# Designing a nanobody against 2-isopropylmalate synthase

Our target is 2-isopropylmalate synthase from Enterobacteriaceae, possibly a single domain of it.

Target sequence: MARIKTAPRQLLDYRTESQADGSLQLWARIQTQDGVITLQGKGNGLLSAAADAIKSRFALTLSIEDYHEHTLGRHSESRSAAYIRCIFRQGASHWGTGIDNDVSRASLQALLNALPVG

Starting nanobody, numbered sequentially along the chain: QVQLVESGGGLVQAGGSLRLSCAASGRTSSLHSAGWFRQAPGKEREFVAAINALIDRPYYADSVKGRFTISRDNAKNTVYLQMNSLKPEDTAVYYCAAGLRAARLRRPESYDYWGQGTQVTVSS

Predicted starting complex, target first:
Amino acid sequence: MARIKTAPRQLLDYRTESQADGSLQLWARIQTQDGVITLQGKGNGLLSAAADAIKSRFALTLSIEDYHEHTLGRHSESRSAAYIRCIFRQGASHWGTGIDNDVSRASLQALLNALPVG
Amino acid sequence: QVQLVESGGGLVQAGGSLRLSCAASGRTSSLHSAGWFRQAPGKEREFVAAINALIDRPYYADSVKGRFTISRDNAKNTVYLQMNSLKPEDTAVYYCAAGLRAARLRRPESYDYWGQGTQVTVSS
């Protein structure tokens, strides 16, 4: 049987630091099929910094084109679902979904899930 | 546990410019959205501009597109509204808002914290 799927990329943790120039520096640890990797990137927001990190680590061109989110369950104590559409070189477009009780983690996972399967 | 303070309002002639600032203090690291709303006497509070801070994406009311620009500075925890080509119709109290979520940014209900407002008056 041919290879079926690459294991998903799972966010383990992340941290950020505000920079003097007004940007945000990101470090994130990702569980992959081949082990844990660390991403580093910089941008004006959490997801733009994550996109920068992804572009550097995987040598991709990508832009975030759509972002949506909503709550699952009750407003104040519920989980967030985030949906991100990315556009890649040649205009290919992919959606990713992330679910977490922390909207930042849901959004980061959604971005990871939007990446091409490889 | 977040406080927002607007500044930069005032009196300006039509065609002029103003830059509003909204400084955030407290537990600001959890904020994922910021917006500007305005309210003229006798009218409902209306959406002006917002930014999804996660993706750094701005949104504008049709009435201000091309004239107003929202931006932010993470190091200063400050959001700005640059208002150019001002019209008498832009006269209002302008309110800064910030939220823990980055969805439905045109709706006042989406925001968790509000400033006190700053008056902008545009004269003919």
């Amino acid at each position: 049987m041919a290879r079926i799927k690459t294991a998903p990329r799972q966010l383990l943790d992340y941290r950020t630091e505000s920079q003097a120039d007004g940007s945000l520096q990101l470090w994130a640890r990702i569980q992959t099929q081949d082990g844990v990797i660390t991403l580093q990137g910089k941008g004006n927001g959490l997801l733009s910094a994550a996109a920068d990190a992804i572009k550097s680590r995987f040598a991709l061109t990508l832009s975030i084109e759509d972002y949506h989110e909503h709550t699952l369950g009750r407003h104040s104590e519920s989980r967030s679902a985030a949906y991100i559409r990315c556009i890649f070189r040649q205009g290919a477009s992919h959606w990713g979904t992330g679910i977490d009780n922390d909207v930042s983690r849901a959004s980061l996972q959604a971005l990871l899930n939007a990446l091409p399967v490889g | 546990q977040v406080q927002l303070v607007e500044s930069g309002g005032g009196l300006v002639q039509a065609g002029g410019s103003l830059r509003l600032s909204c400084a955030a203090s407290g537990r600001t690291s959890s904020l994922h959205s910021a917006g500007w709303f305005r309210q003229a006497p006798g009218k409902e509070r209306e959406f002006v501009a917002a930014i999804n801070a996660l993706i750094d994406r701005p949104y504008y009311a049709d009435s201000v597109k091309g004239r107003f620009t929202i931006s932010r500075d993470n190091a200063k925890n400050t959001v700005y509204l640059q208002m150019n080509s001002l019209k008498p119709e832009d006269t209002a109290v302008y309110y800064c808002a910030a939220g823990l979520r980055a969805a439905r940014l045109r709706r006042p209900e989406s925001y968790d914290y509000w400033g006190q407002g700053t008056q902008v008056t545009v004269s003919s």

Every structure and every verdict on binding here comes from computation rather than experiment.

## 1. Leu54 to Arg and Ala102 to Gly

Once Leu54 to Arg in CDR2 and Ala102 to Gly in CDR3 are introduced, the predicted interaction weakens sharply, and the binder can no longer be placed reliably. Leu54 normally nestles against the target's Leu46, Leu47 and Tyr67, while Ala102 makes a backbone hydrogen bond to its Glu69. Putting a charge into that greasy patch may be costly, but we cannot separate the two substitutions. The starting sequence remains our working design.

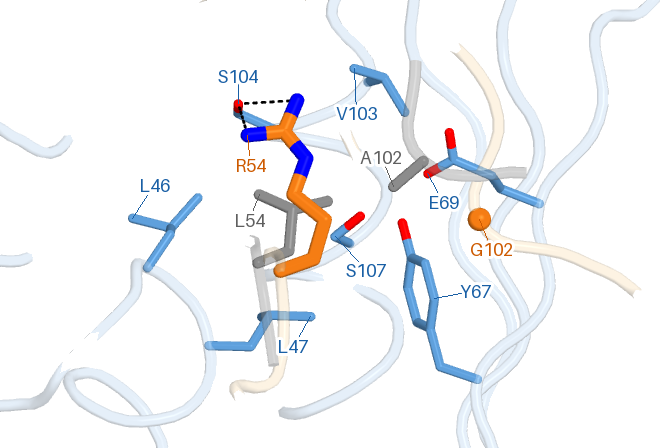
Leu54 to Arg and Ala102 to Gly near the target's Leu46, Leu47, Tyr67 and Glu69, with old side chains gray, new ones orange and target residues blue. The close-ups each come from a single predicted structure, whose polar contacts are dashed; the description keeps to bonds found in a majority of the models.

## 2. Ala102 to Tyr

Predicted binding with Ala102 to Tyr alone worsens greatly, and no credible complex emerges. The alanine's backbone lies close enough to bond with the target's Glu69, so there is probably little room for an aromatic ring. We keep alanine.

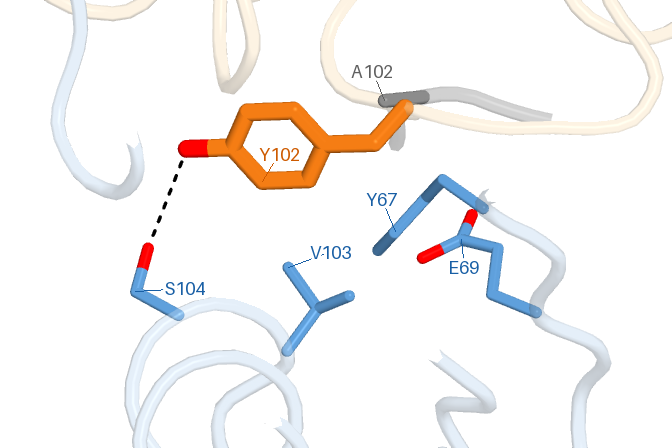
Ala102 to Tyr beside the target's Tyr67 and Glu69.

## 3. His32 to Tyr and Asn52 to Tyr

The sequence containing His32 to Tyr and Asn52 to Tyr is predicted to bind far more loosely. In the working design, His32 of CDR1 rests on the target's Val103 and hydrogen-bonds to its Ser104, while Asn52 of CDR2 only grazes its Tyr67. With both tyrosines, the binder's position becomes uncertain. Either ring could be crowding the interface, and we keep neither.

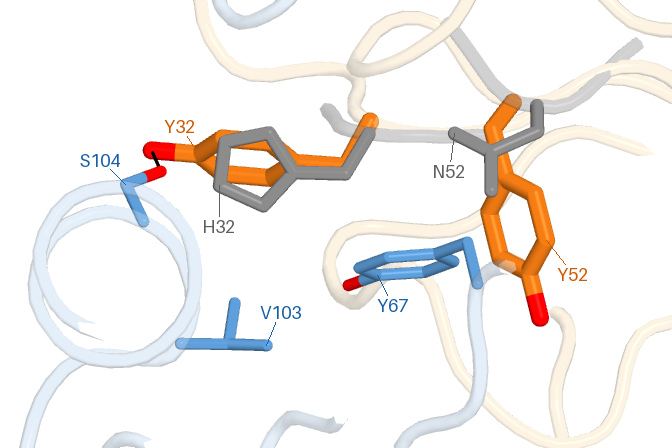
His32 to Tyr and Asn52 to Tyr with the target's Tyr67, Val103 and Ser104.

## 4. His32 to Leu and Ala53 to Leu

Think of His32 to Leu with Ala53 to Leu as a predicted upgrade to binding. Leu32 gives up the hydrogen bond to the target's Ser104 but still leans on its Val103, a natural partner for leucine. Leu53, in CDR2, just brushes the target's Asn44, Gly45 and Leu46, as alanine did.

Elsewhere, the binder's framework Arg72 now packs against the target's Asn44, and its Ala103 gains a backbone hydrogen bond to Glu69. We cannot say which leucine deserves the credit, and both enter the working design.

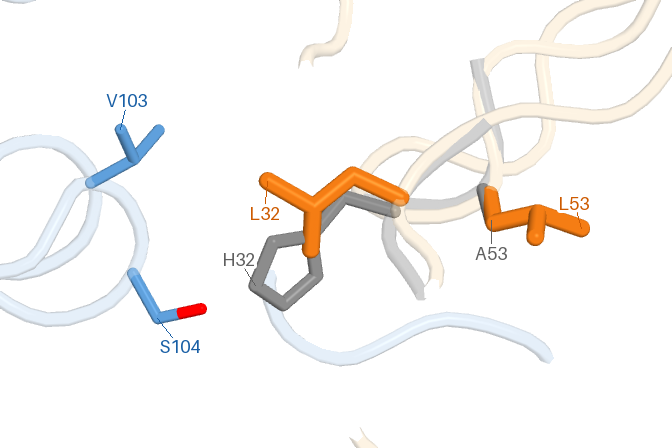
His32 to Leu and Ala53 to Leu, shown with the target's Val103 and Ser104.

## 5. Ala102 to Ile

Once Ala102 to Ile is introduced, the modelled interaction persists essentially unaltered. Isoleucine keeps the backbone bond to the target's Glu69 and adds packing against its Tyr67. But the binder's Ile55 loses touch with that same tyrosine, and its Ala103 lets go of Glu69. Gains and losses seem to cancel, so alanine stays.

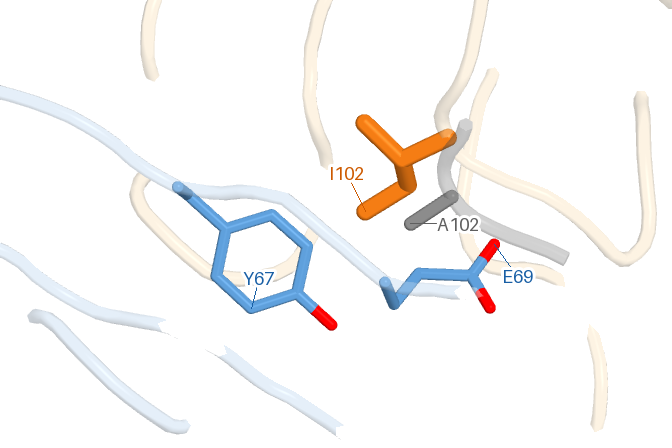
Ala102 to Ile next to the target's Tyr67 and Glu69.

## 6. Arg101 to Ser and Ala102 to Trp

Computed binding with Arg101 to Ser and Ala102 to Trp worsens severely, leaving no dependable docking. Arg101, in CDR3, forms a salt bridge with the target's Glu69, which neutral serine cannot replace. Tryptophan, meanwhile, brings a large ring where tyrosine has already fared badly. Either could explain the result, and we set both aside.

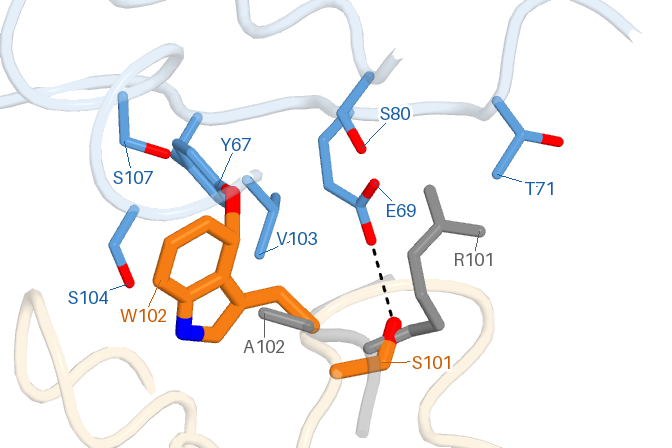
Arg101 to Ser and Ala102 to Trp near the target's Tyr67, Glu69 and Ser80.

## 7. Ala103 to Val

The sequence containing Ala103 to Val, in the binder's CDR3, is expected to bind more tightly. Alanine packed on the target's Glu69 and bonded to it through the backbone. Valine loses that bond but reaches both His68 and Glu69.

The binder's Arg101 also gains a hydrogen bond to the Glu69 backbone, although its Ile55 slips off Tyr67. A little more nonpolar bulk may seat the loop better along this target strand. Valine joins the working design.

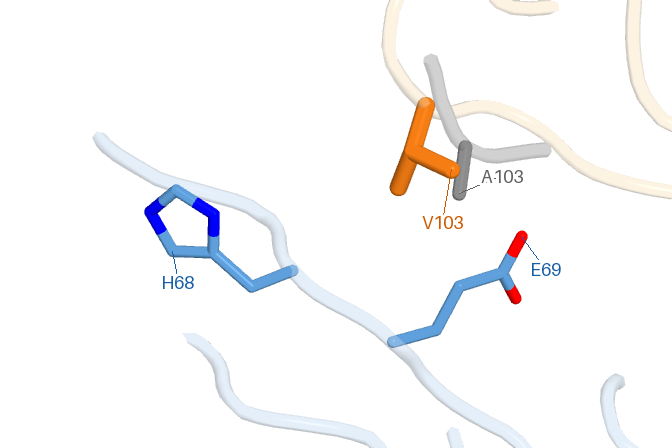
The binder's Ala103 to Val against the target's His68 and Glu69.

## 8. Asn52 to Leu

Think of Asn52 to Leu as an upgrade to predicted binding. Where asparagine hardly reached the target's Tyr67, leucine packs against it, plausibly because a nonpolar side chain of similar size suits the aromatic ring better.

Notice how the effect spreads. The binder's Ile55 returns to Tyr67, its Leu32 now touches Glu69, and its framework Asp73 meets Gly22, though its Val103 stops packing on Glu69. We carry Leu52 forward.

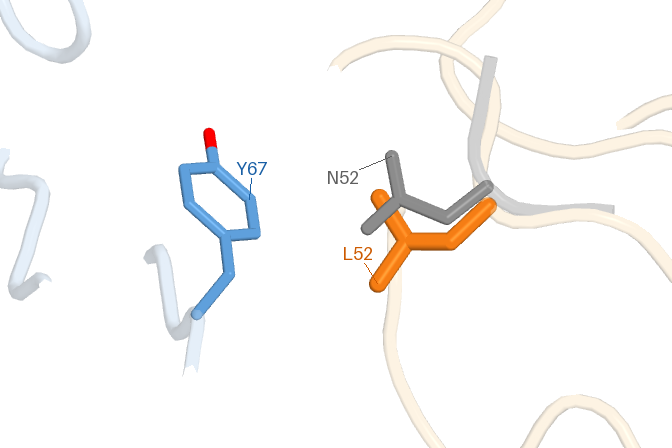
Asn52 to Leu beside the target's Tyr67.

## 9. Arg101 to Gly and Ala102 to Gly

Once Arg101 to Gly and Ala102 to Gly are introduced, the computed interaction weakens markedly. This time we can see what goes missing. Arg101 held the target's Glu69 by a salt bridge, packing and a hydrogen bond to its backbone, whereas Gly101 scarcely touches it. Gly102 keeps its backbone bond but loses the packing on Tyr67 that alanine has by now acquired. Adjacent glycines may also loosen the loop. We keep neither.

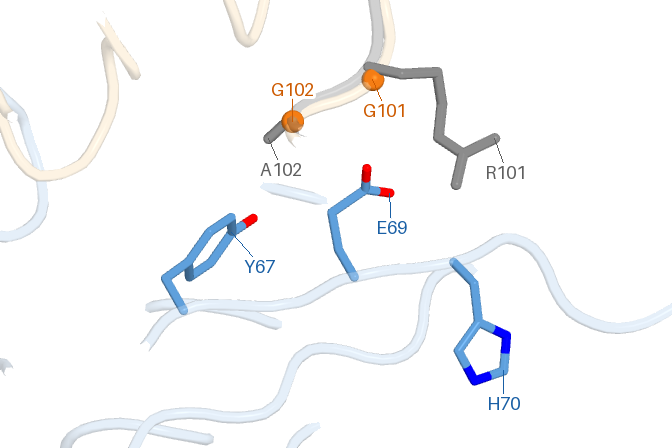
Arg101 to Gly and Ala102 to Gly with the target's Tyr67, Glu69 and His70.

## 10. Ala102 to Asn

Predicted binding with Ala102 to Asn worsens. Asparagine retains alanine's contacts and even adds packing on the target's Glu69. Its neighbours pay, however: the binder's Leu52 loses its packing on Tyr67, and Arg101 its packing on Glu69. As with isoleucine, a larger residue seems to displace other contacts, and a polar amide may compensate less well. Alanine stays.

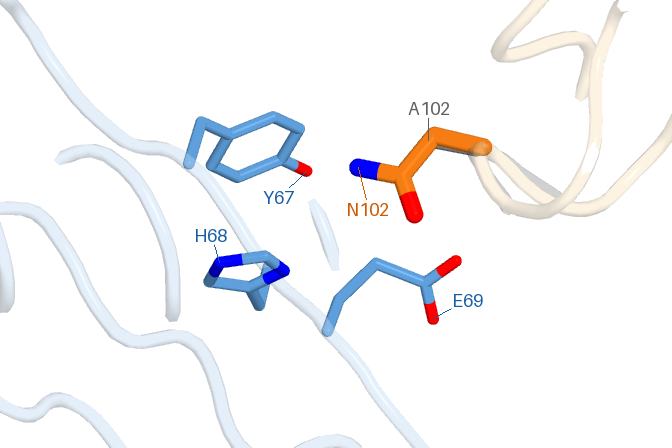
Ala102 to Asn alongside the target's Tyr67, His68 and Glu69.

## 11. Leu52 to Arg and Leu54 to Gln

The sequence containing Leu52 to Arg and Leu54 to Gln is predicted to bind much more loosely, with no convincing arrangement on the target. Both leucines lie against the target's Tyr67, and Leu54 also covers its Leu46 and Leu47. Charged and polar replacements probably suit that surface poorly, though we cannot divide the blame. Both leucines remain.

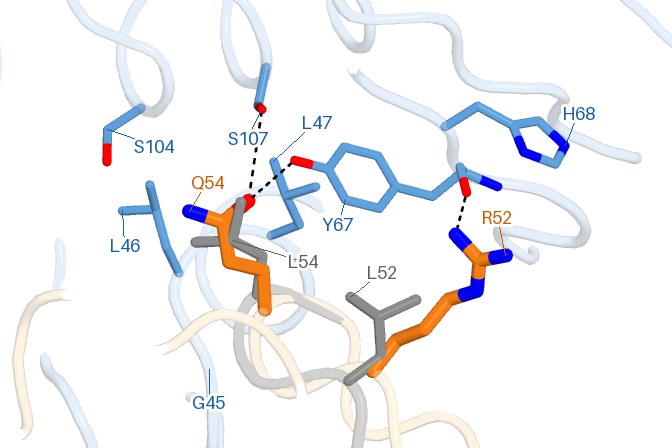
Leu52 to Arg and Leu54 to Gln near the target's Leu46, Leu47 and Tyr67.

## 12. Ile55 to Trp

Think of Ile55 to Trp as a major downgrade to modelled binding. Ile55, in CDR2, fits among the target's Leu47, Ile64 and Tyr67. Tryptophan is hydrophobic too, yet the variant finds no trustworthy placement, which suggests that its double ring is too large. We keep isoleucine.

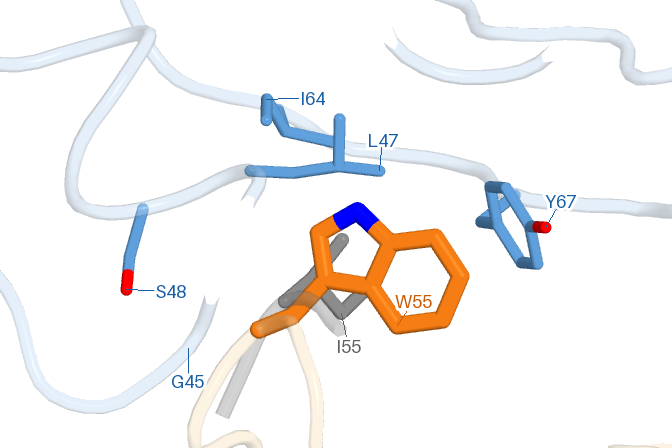
Ile55 to Trp, laid onto the working design's pose, with the target's Leu47, Ile64 and Tyr67.

## 13. Ile55 to Phe

Once Ile55 to Phe is introduced, the predicted interaction again weakens drastically, and the complex is too uncertain to read. So even a smaller ring cannot stand in for isoleucine against the target's Leu47, Ile64 and Tyr67. This spot appears to need a compact aliphatic shape, and the working design is unchanged.

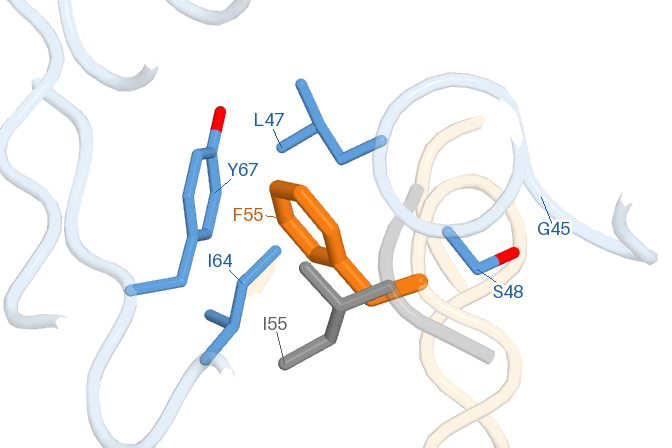
Ile55 to Phe, overlaid on the working design's pose, among the target's Leu47, Ile64 and Tyr67.

## 14. Leu54 to Thr

Expected binding with Leu54 to Thr worsens steeply, and the binder has no well-defined seat. Here we have position 54 changed on its own. Besides packing, Leu54 makes backbone hydrogen bonds with the target's helical Leu46, Leu47 and Ser48. Threonine could make those in principle, but it is shorter and more polar, so leucine's nonpolar reach probably holds the arrangement together. Leucine stays.

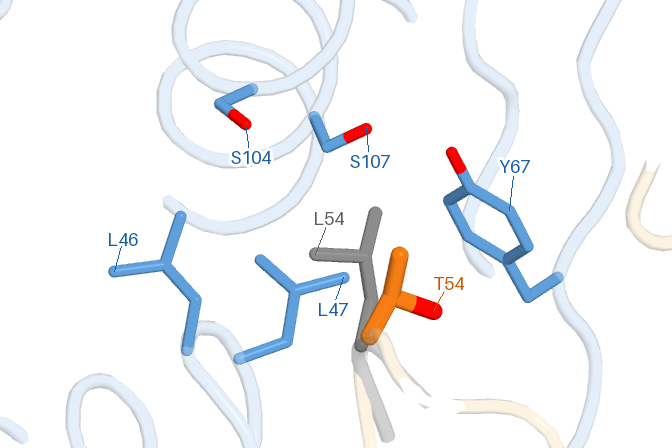
Leu54 to Thr, superimposed on the working design's pose, by the target's Leu46, Leu47 and Tyr67.

## 15. Leu32 to Phe

The sequence containing Leu32 to Phe is computed to bind far more loosely, without a reliable bound position. Leu32 sits against the target's Glu69 and Val103. Histidine was accommodated here at the start, so the likely trouble is the larger six-membered ring, which would also fit the earlier result involving tyrosine. We retain leucine.

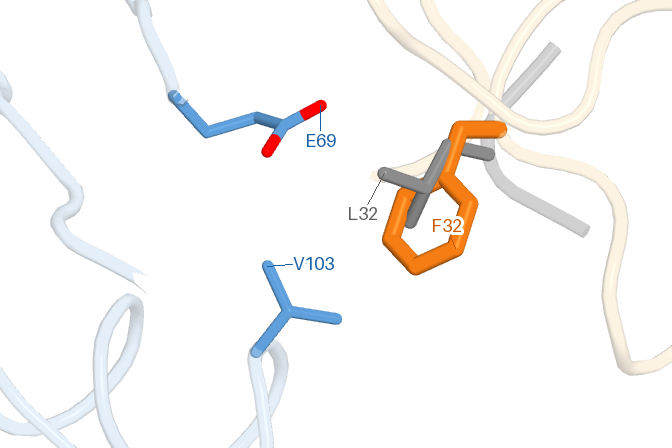
Leu32 to Phe with the target's Glu69 and Val103.

## 16. Leu53 to Gln

Think of Leu53 to Gln as a large predicted downgrade to binding. Both side chains merely skim the target's Gly45 and Leu46, so their direct contacts do not explain it. What changes is the binder's Arg72, which loses its packing and hydrogen bond with the target's Asn44. Position 53 may therefore act indirectly, by supporting nearby parts of the nanobody. We keep Leu53.

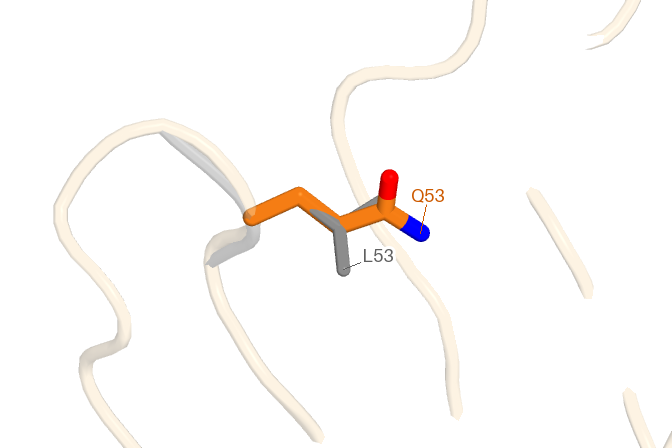
Leu53 to Gln, with no target residue close enough to be drawn.

## 17. Arg57 to Leu

Once Arg57 to Leu is introduced, the modelled interaction weakens dramatically, and no clear binding mode remains. Arg57, in CDR2, hydrogen-bonds to the backbone of the target's Ile64 and Glu65. Leucine's side chain has no hydrogen-bond donor, so it presumably leaves that strand unanchored. Arginine stays.

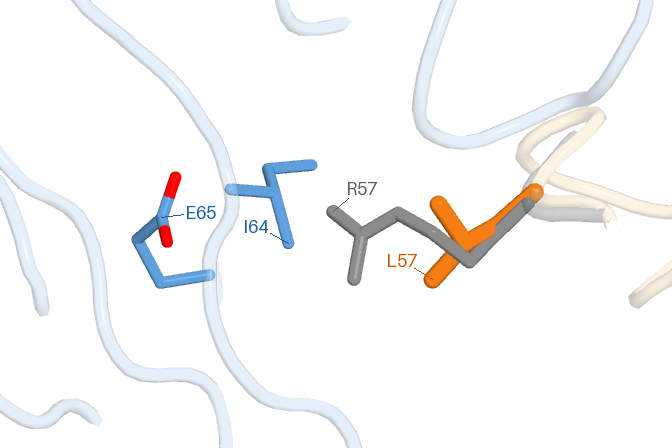
Arg57 to Leu, laid onto the working design's pose, near the target's Ile64 and Glu65.

## 18. Arg57 to Gly and Ala102 to Ser

Predicted binding with Arg57 to Gly and Ala102 to Ser worsens greatly, and again the docking is unresolved. Glycine removes the side chain that reaches the backbone of the target's Ile64 and Glu65, while serine adds a hydroxyl where alanine meets its Tyr67. Losing the arginine could be enough, judging by the previous variant, but serine's share is unknown. Neither is kept.

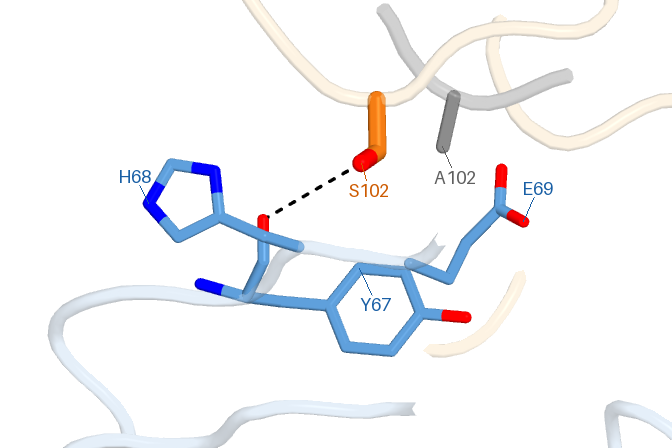
Ala102 to Ser beside the target's Tyr67, His68 and Glu69.

## What this target wants from a binder

The best design overall is variant 8, which carries His32 to Leu, Asn52 to Leu, Ala53 to Leu and Ala103 to Val. It is predicted to bind far better than the starting nanobody, and its interface is modelled with confidence.

Final sequence: QVQLVESGGGLVQAGGSLRLSCAASGRTSSLLSAGWFRQAPGKEREFVAAILLLIDRPYYADSVKGRFTISRDNAKNTVYLQMNSLKPEDTAVYYCAAGLRAVRLRRPESYDYWGQGTQVTVSS

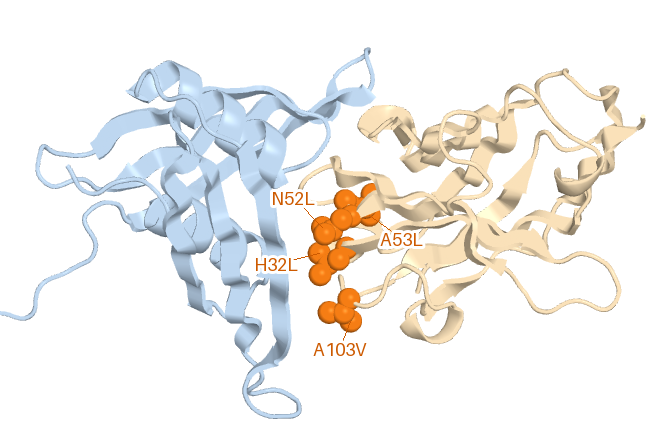
The whole final complex, with the target pale blue, the binder pale orange and the side chains that differ from the start as orange spheres.

The predictions favor medium-sized aliphatic side chains on the target's hydrophobic patch. The binder's Leu52, Leu54 and Ile55 together cover Leu46, Leu47, Ile64 and Tyr67, and its Leu32 meets the target's Val103. Leucine at binder position 53 and valine at 103 are also favored, although neither makes a prominent contact in the final model.

Around that patch, the predictions favor keeping the polar anchors: the binder's Arg57 for the backbone of Ile64 and Glu65, and its Arg101 for Glu69, though Arg101 was only ever changed together with its neighbour. That neighbour, position 102, does best as alanine, with isoleucine tolerated in the one setting tried. The binder's Asp56, Arg72, Asp73 and Asn74 also engage the target around Asn44 and Gly22, but were never varied.

What the predictions disfavor is bulky aromatics at binder positions 32, 55 and 102, polar replacements for the leucines at 53 and 54, and the loss of the anchoring arginines.